Client: What is the target, and where does our nanobody sit?

Consultant: It is an N-terminal domain-containing protein, possibly just one domain of it. The modelled site spans helical and strand surfaces and nearby loops. All structures and binding outcomes here are computed, not measured.

Client: Here is the target: MTNEEIIQNEKKVLGMGEFEPLHTFQKWKEMGFKVKKGEHAVTCTKLWKPKAKKFTDENGEEKVENNFFLAKAYLFKLNQVERINQNAEPLMN

And the starting nanobody: QVQLQESGGGLVQPGGSLRLSCAASGTIFIFYFMGWYRQAPGKERELVASIMASGMTDYAESVEGRFTISRDNVKNTLYLQMNSLKPEDTAMYYCRDEFDNSWGQGTQVTVSS

Co-folded model of the target and the binder:
């Protein structure tokens, strides 16, 4: 079960629409939003988080393996966030 | 504030079964993401099982296949069915509301011959 599927199932329980966004604090921040002061998560669940692991295969080549683990995550709706607006530049490549 | 009260603990022989209950009062929506934890004497409290609002479950490796977490949303009650009990399962068992991190008072499970 993917994180998107986990979140969609949580939205069903909350009676939210299919396209209504529901994200972690960190995901909102990555999208250019911040949670308003005083807002509390509408729910929480467990979501898969990656843990990259390097190893050497039987041919001596270095490989990267992504291990995933479930961790608690609090979720917020669109009406609980505001744009991190203004011309404060995020780091550009 | 949610109030949580565990029951169903007791003394049981190895290989036996028990069903723990956790009754919730106060706020129904908080009950959706719940967990069972346990603490043996001299050890840290550890997660045993959790159940999310969607019905997704997560089990500690040591109990997977033997324990089953479930809930009854009509009765606002969380359950832990414990089968094939071992002496290592002896502990105080607590339910927890994972949203607000509230704890119950605990119920003792003792597995001994």
């Amino acid at each position: 079960m993917t994180n998107e599927e986990i979140i969609q199932n949580e939205k069903k329980v909350l009676g939210m629409g299919e396209f209504e966004p529901l994200h972690t604090f960190q995901k909102w921040k990555e999208m250019g939003f911040k949670v308003k002061k005083g807002e509390h998560a509408v729910t929480c669940t467990k979501l898969w988080k990656p843990k990259a692991k390097k190893f050497t295969d039987e041919n001596g080549e270095e490989k990267v393996e992504n291990n995933f683990f479930l961790a608690k995550a609090y979720l917020f709706k669109l009406n609980q966030v505001e744009r991190i607006n203004q011309n404060a530049e995020p780091l550009m490549n | 504030q949610v109030q949580l009260q565990e029951s169903g603990g007791g003394l049981v022989q190895p290989g036996g079964s028990l069903r723990l209950s956790c009754a919730a009062s106060g706020t129904i929506f908080i009950f959706y993401f719940m967990g069972w934890y346990r603490q043996a004497p001299g050890k840290e409290r550890e997660l045993v099982a959790s159940i999310m609002a969607s019905g997704m479950t997560d089990y500690a490796e040591s109990v997977e296949g033997r324990f089953t977490i479930s809930r009854d949303n009509v009765k606002n009650t969380l359950y832990l069915q414990m089968n094939s009990l071992k002496p290592e399962d002896t502990a105080m068992y607590y339910c927890r509301d994972e949203f607000d991190n509230s704890w119950g008072q605990g119920t003792q499970v003792t597995v001994s011959s």

Numbering runs sequentially along each chain, without an antibody scheme.

Consultant: Mutated residues are always the binder's, and their contact partners the target's. Each candidate is built on and compared with the reference, the best design so far.

Client: Take Asp58 to Thr in CDR2, with Glu98 to Val and Phe99 to Val in CDR3. The acids form salt bridges with Lys46 and Lys72 respectively; the ring lies against Ala41, Thr43, Cys44 and Tyr74.

Consultant: Predicted affinity falls sharply, so the start remains the reference. No reliable pose emerges, plausibly because two charge pairs and a broad ring contact disappear together.

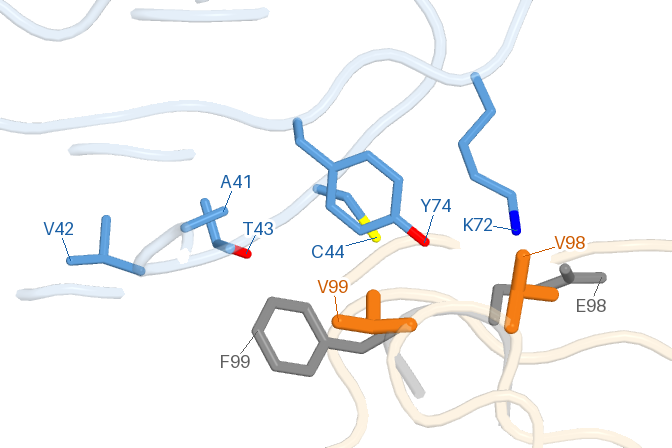
Phe99 to Val and Glu98 to Val on the earlier pose, with old side chains gray, new ones orange and target residues, including Lys72 and Tyr74, blue. Only one of the repeated predictions is pictured each time, with dashes for its possible hydrogen bonds; the text follows the consensus of the predictions, so the two can differ.

Client: What about Ser50 to Gln, Ala53 to Lys and Met56 to Val in CDR2? Ser50 hydrogen-bonds to Lys46, Ala53 grazes Glu10 and Val13, and Met56 rests against Ile6 and Lys46.

Consultant: This scores far below the reference and is dropped. Its placement is uncertain; valine may lack methionine's reach.

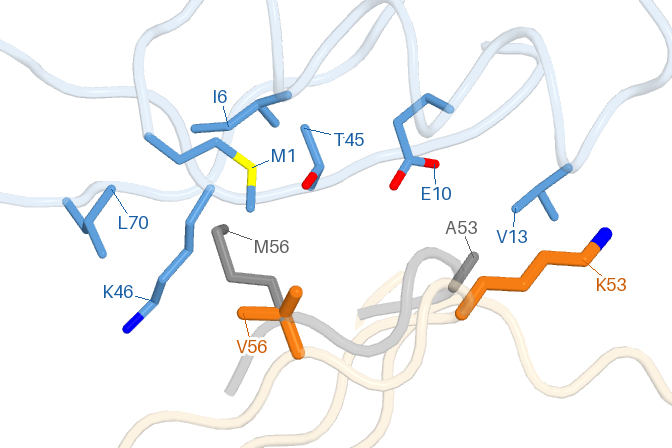
Ala53 to Lys and Met56 to Val, with target Ile6, Val13 and Lys46.

Client: And Ser50 to Pro, Phe99 to Asp and Asn101 to Asp? Asn101, in CDR3, hydrogen-bonds to Lys72.

Consultant: Predicted binding is much weaker, and the reference stays. No clear pose forms, perhaps because burying a carboxylate in the ring's place is costly.

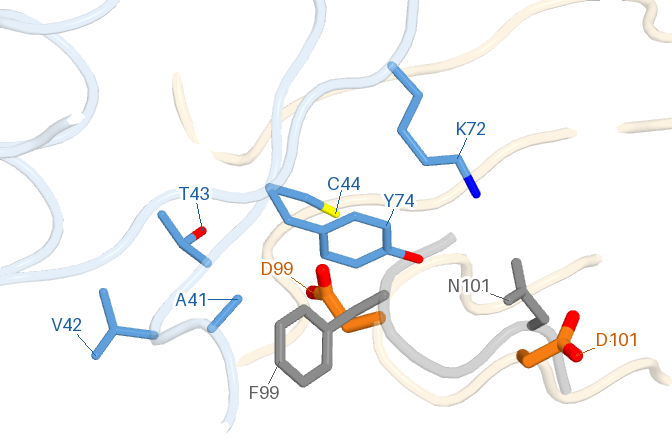
Phe99 to Asp and Asn101 to Asp on the earlier pose, beside target Lys72 and Tyr74.

Client: Consider Arg96 to Gln, Glu98 to Gln and Phe99 to Val in CDR3. Arg96 sits near the target's similarly charged Lys72.

Consultant: The set is predicted to be very damaging and is discarded. With no dependable pose, I can only infer that losing the salt bridge and ring outweighs any relief from repulsion.

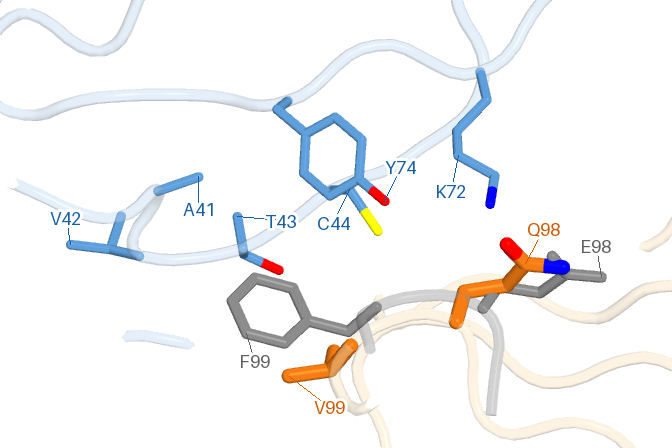
Phe99 to Val and Glu98 to Gln on the earlier pose, near target Cys44 and Lys72.

Client: How about Phe33 to Tyr, Arg96 to Asp and Asn101 to Trp? Phe33, in CDR1, covers Cys44, Thr45 and Lys46.

Consultant: Predicted affinity falls steeply, so none is kept. The new contacts are unresolved, though tryptophan might crowd the target's Lys72.

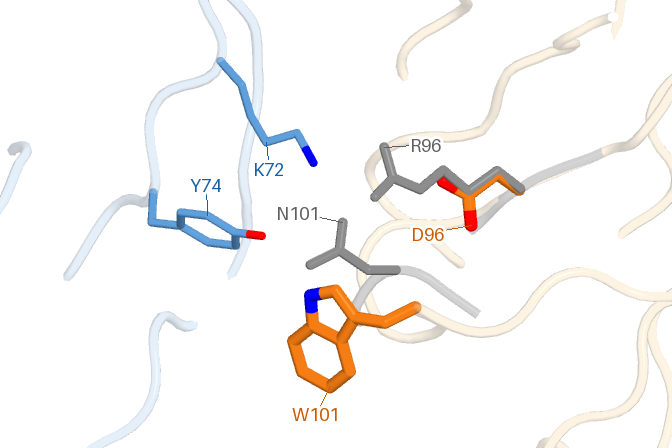
Asn101 to Trp and Arg96 to Asp on the earlier pose, with target Lys72 and Tyr74.

Client: Suppose we take Ser50 to Leu, Ser54 to Asp and Asp58 to Asn. Ser54, in CDR2, touches Asn9 and hydrogen-bonds to Glu10 through both side chain and backbone.

Consultant: That scores far below the reference, which stands. The binder has no settled position; Asp54 could repel the target's Glu10, while Asn58 gives up a salt bridge.

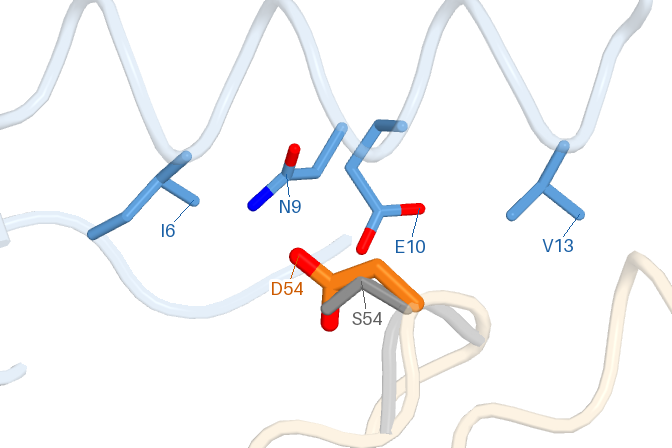
Ser54 to Asp on the earlier pose, beside target Asn9 and Glu10.

Client: And Ser50 to Val, Asp58 to Lys and Phe99 to Asp? The first two currently contact Lys46.

Consultant: They are predicted to be strongly deleterious and are left behind. No trustworthy pose results. Lysine facing lysine probably compounds the loss of the ring.

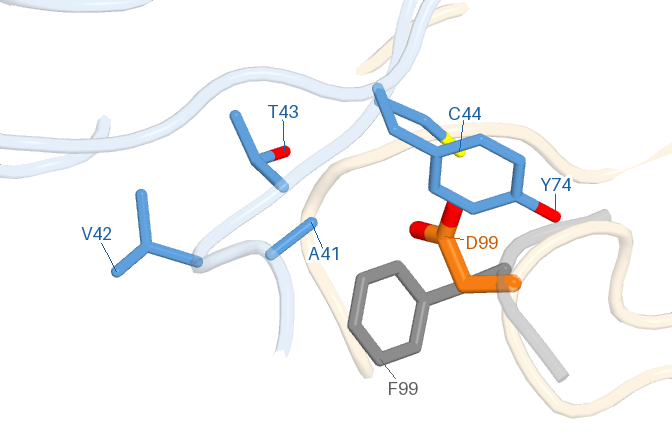
Phe99 to Asp on the earlier pose, with target Ala41, Cys44 and Tyr74.

Client: What of Ile28 to Gly, Met52 to Ala and Phe99 to Tyr? Ile28 in CDR1 has no lasting contact, while Met52 in CDR2 leans on Thr45 and Lys46.

Consultant: Predicted affinity rises, making this the reference. Tyr99 keeps the ring's contacts and backbone bond to Tyr74, and adds a hydrogen bond to the target's Ala41 backbone. Gly28 stays uninvolved, Ala52 only brushes Glu10 and Thr45, and Ser50 loses its bond to Lys46. The added hydroxyl is a plausible cause, but its effect is not isolated.

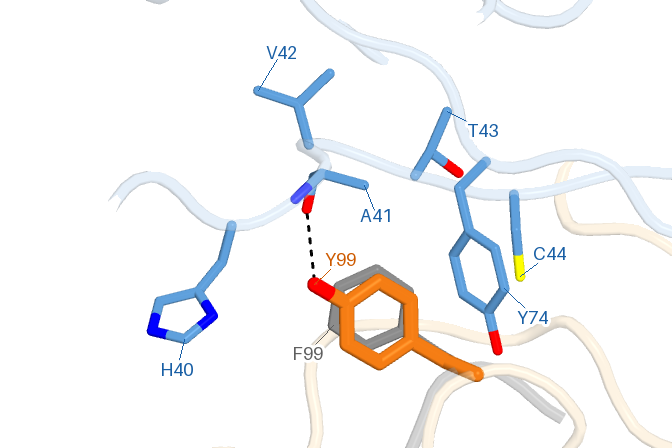
Phe99 to Tyr among target Ala41, Thr43, Cys44 and Tyr74.

Client: Next is Phe31 to Tyr, Phe33 to Gly, Ala53 to Val and Tyr99 to Asn. Phe31 in CDR1 has no stable partner; Phe33 now reaches Lys72 too.

Consultant: Predicted binding is far weaker, so the reference holds. The pose changes: Gly33 skims the target's Phe19, and the other three make no persistent contact. Removing two large side chains probably unseats the binder.

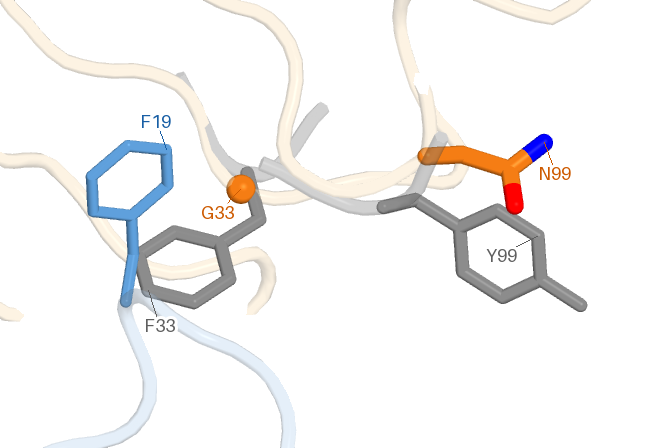
Tyr99 to Asn and Phe33 to Gly, with target Phe19 and the old binder overlaid on the new pose.

Client: How do Ser50 to Phe, Ser54 to Ile and Asn101 to Glu fare? Ser50 now only grazes Lys46; the others hydrogen-bond to Glu10 and Lys72 respectively.

Consultant: They score far below the reference and are dropped. Placement is unreliable, but isoleucine lacks serine's hydroxyl, and phenylalanine may be too bulky.

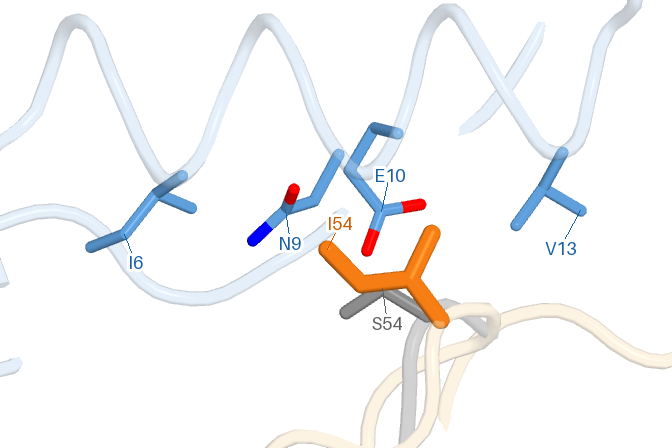
Ser54 to Ile on the earlier pose, near target Asn9 and Glu10.

Client: Take Phe31 to Trp, Phe33 to Leu, Asp58 to Pro and Tyr99 to Arg. Asp58 currently touches Leu70 as well as pairing with Lys46.

Consultant: Predicted affinity falls a long way, and nothing carries forward. No convincing pose appears, possibly because the salt bridge and tyrosine's packing both go.

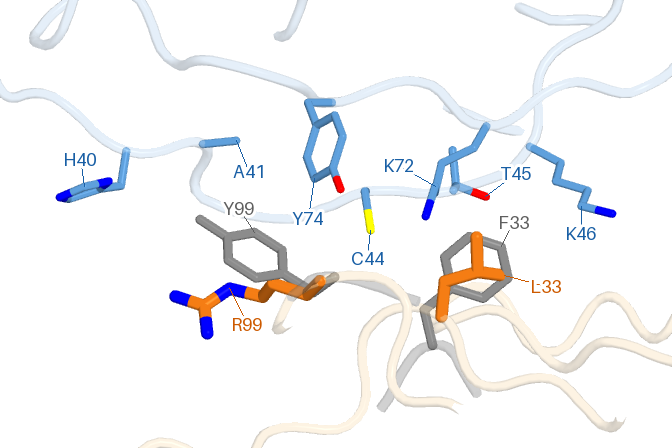
Phe33 to Leu and Tyr99 to Arg on the earlier pose, with target Cys44, Lys46 and Tyr74.

Client: And Ala52 to Thr, Ala53 to Thr and Ser54 to Lys? All three contact Glu10, the alanines only lightly.

Consultant: This is predicted to be highly damaging and is set aside. The geometry is undetermined. Although lysine could attract glutamate, this spot may need serine's short reach.

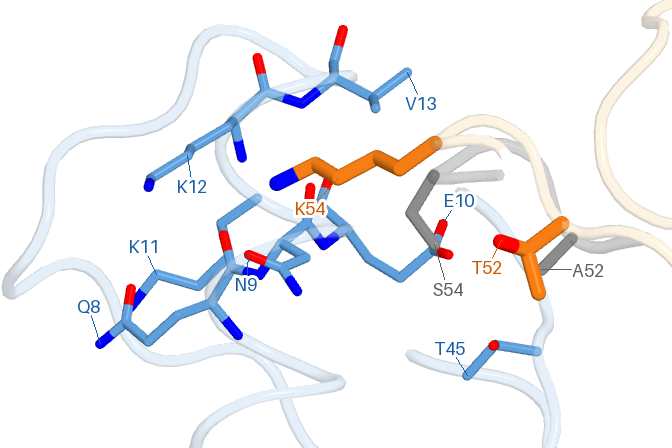
Ser54 to Lys and Ala52 to Thr on the earlier pose, beside target Glu10 and Thr45.

Client: What about Phe33 to Leu, Asp58 to Glu and Asn101 to Glu? Phe33 covers Cys44 through Lys46 plus Lys72, Asp58 pairs with Lys46, and Asn101 bonds to Lys72.

Consultant: Predicted binding is stronger, and all three enter the reference. Leu33 keeps the same partners, Glu58 retains the salt bridge and Leu70 contact, and Glu101 now forms a salt bridge with Lys72. That extra charge pair may help. Leu33 and Glu101 each appear in earlier discarded candidates, so a poor combination need not condemn every member.

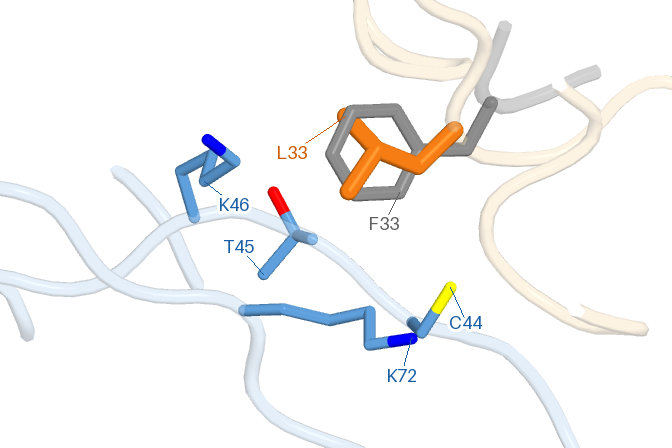
Phe33 to Leu beside target Cys44, Thr45, Lys46 and Lys72.

Client: Consider Ser50 to Asn, Ala52 to Leu, Ala53 to Val and Ser54 to Tyr. Only Ser54, at Asn9 and Glu10, makes more than glancing contact.

Consultant: The candidate scores far below the reference and is rejected. It finds no definite pose; four larger side chains may overcrowd the space beside the target's helix.

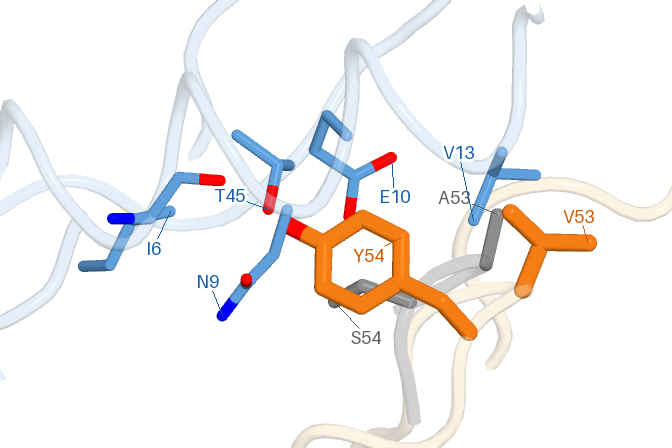
Ser54 to Tyr and Ala53 to Val on the earlier pose, near target Glu10 and Val13.

Client: And Met56 to Ala, Tyr99 to Leu and Glu101 to Tyr? Their present partners include Ile6, Ala41 and Lys72 respectively.

Consultant: They are predicted to be severely deleterious, leaving the reference unchanged. New contacts are unclear, but reduced packing and the missing hydroxyl and charge could all contribute.

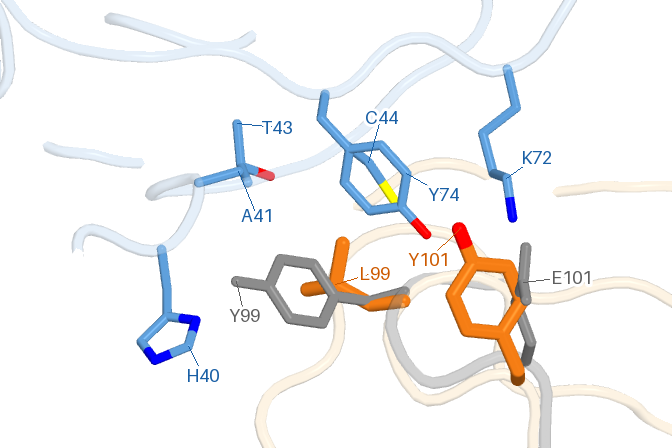
Tyr99 to Leu and Glu101 to Tyr on the earlier pose, with target Ala41 and Lys72.

Client: How about Leu33 to Ile, Ser50 to Ile and Tyr99 to His? Leu33 and Tyr99 both meet Cys44, while Ser50 brushes Lys46.

Consultant: Predicted affinity falls heavily, so we keep the reference. No credible pose emerges. Isoleucine's branching near the backbone may fit poorly, and histidine may lack tyrosine's reach.

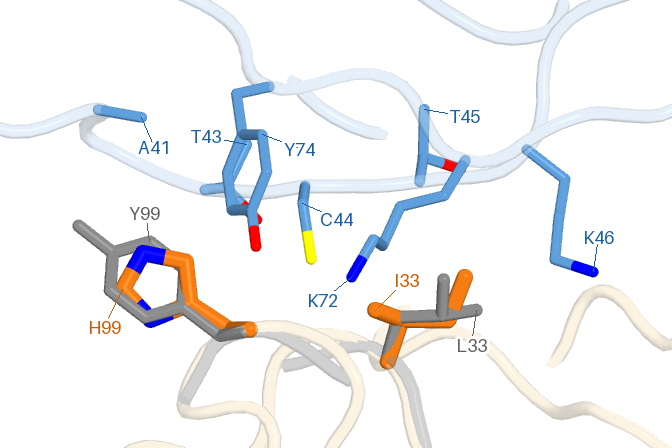
Leu33 to Ile and Tyr99 to His on the earlier pose, beside target Cys44 and Tyr74.

Client: Suppose Leu33 to Phe, Ser54 to Gly, Glu58 to Arg and Tyr99 to Trp. These currently engage Cys44, Glu10, Lys46 and Ala41 respectively.

Consultant: Predicted binding is much weaker, and none is adopted. The arrangement is uncertain; arginine likely repels the target's Lys46, and tryptophan may not fit where tyrosine does.

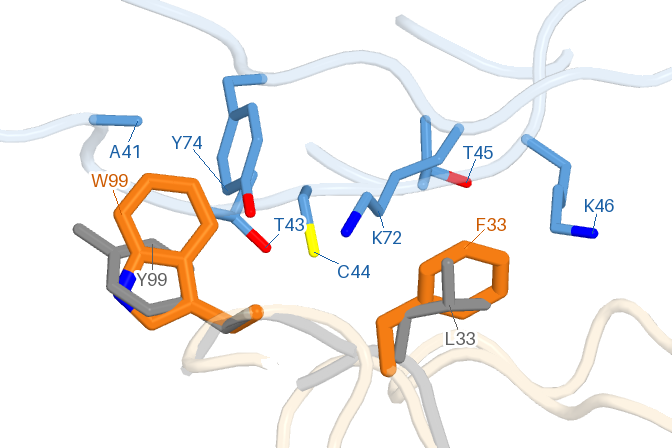
Tyr99 to Trp and Leu33 to Phe on the earlier pose, with target Ala41, Cys44 and Lys46.

Client: What of Phe31 to Leu, Ala53 to Ile, Met56 to Leu and Asp100 to Arg? Phe31 and CDR3's Asp100 lack steady partners, Ala53 grazes Glu10 and Val13, and Met56 meets Ile6 and Lys46.

Consultant: The set is predicted to be beneficial and joins the reference. Ile53 nestles against Val13, Leu56 keeps methionine's partners, and Leu31 and Arg100 make no lasting contact. Leu33 gains a backbone-to-backbone hydrogen bond with Cys44, while Ser54 trades its backbone bond to Glu10 for packing. Added hydrophobic contact may explain the gain, though no single mutation can be credited.

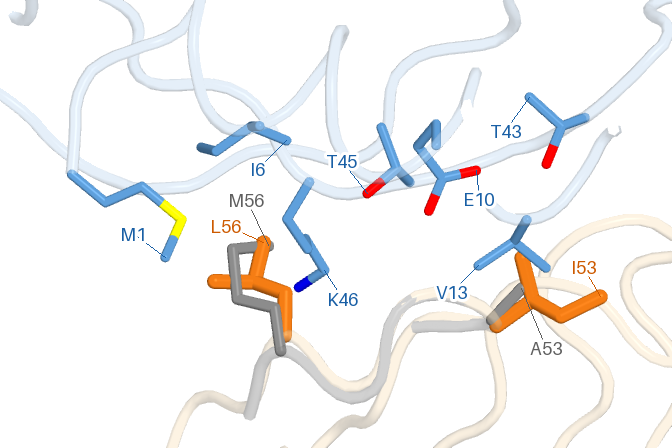
Met56 to Leu and Ala53 to Ile, with target Ile6, Val13 and Lys46.

Client: Which design is best overall?

Consultant: That one, which scores far above the start and has a confidently predicted interface: QVQLQESGGGLVQPGGSLRLSCAASGTGFILYLMGWYRQAPGKERELVASIAISGLTEYAESVEGRFTISRDNVKNTLYLQMNSLKPEDTAMYYCRDEYRESWGQGTQVTVSS

It carries Gly28, Leu31, Leu33, Ala52, Ile53, Leu56, Glu58, Tyr99, Arg100 and Glu101.

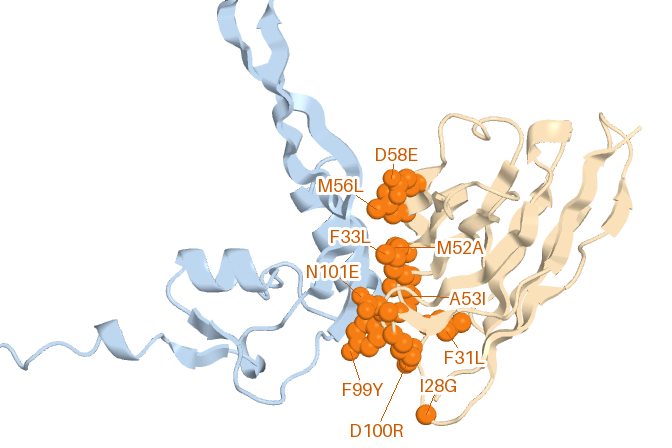
The whole final complex, with the target pale blue, the binder pale orange and side chains differing from the start as orange spheres.

Client: So what does this target want from a binder?

Consultant: The predictions favor acids facing its lysines: Glu58 for Lys46, and Glu98 and Glu101 for Lys72, where the binder's Arg96 remains a nearby like charge. Along the strands, they favor packing combined with hydrogen bonds to the target's backbone, from Tyr99 to Ala41, the unchanged Tyr32 to Val42, and the main chain of hydrophobic Leu33 to Cys44. At the helix, they favor aliphatic Ile53 and Leu56 against Val13 and Ile6, with small, polar Ser54 bonding to Glu10.

They disfavor combinations that remove the acid at binder position 58 or 98, replace Ser50 or Ser54, or put anything tried besides phenylalanine or tyrosine at 99. Because the mutations always come in groups, each single-position preference remains an inference.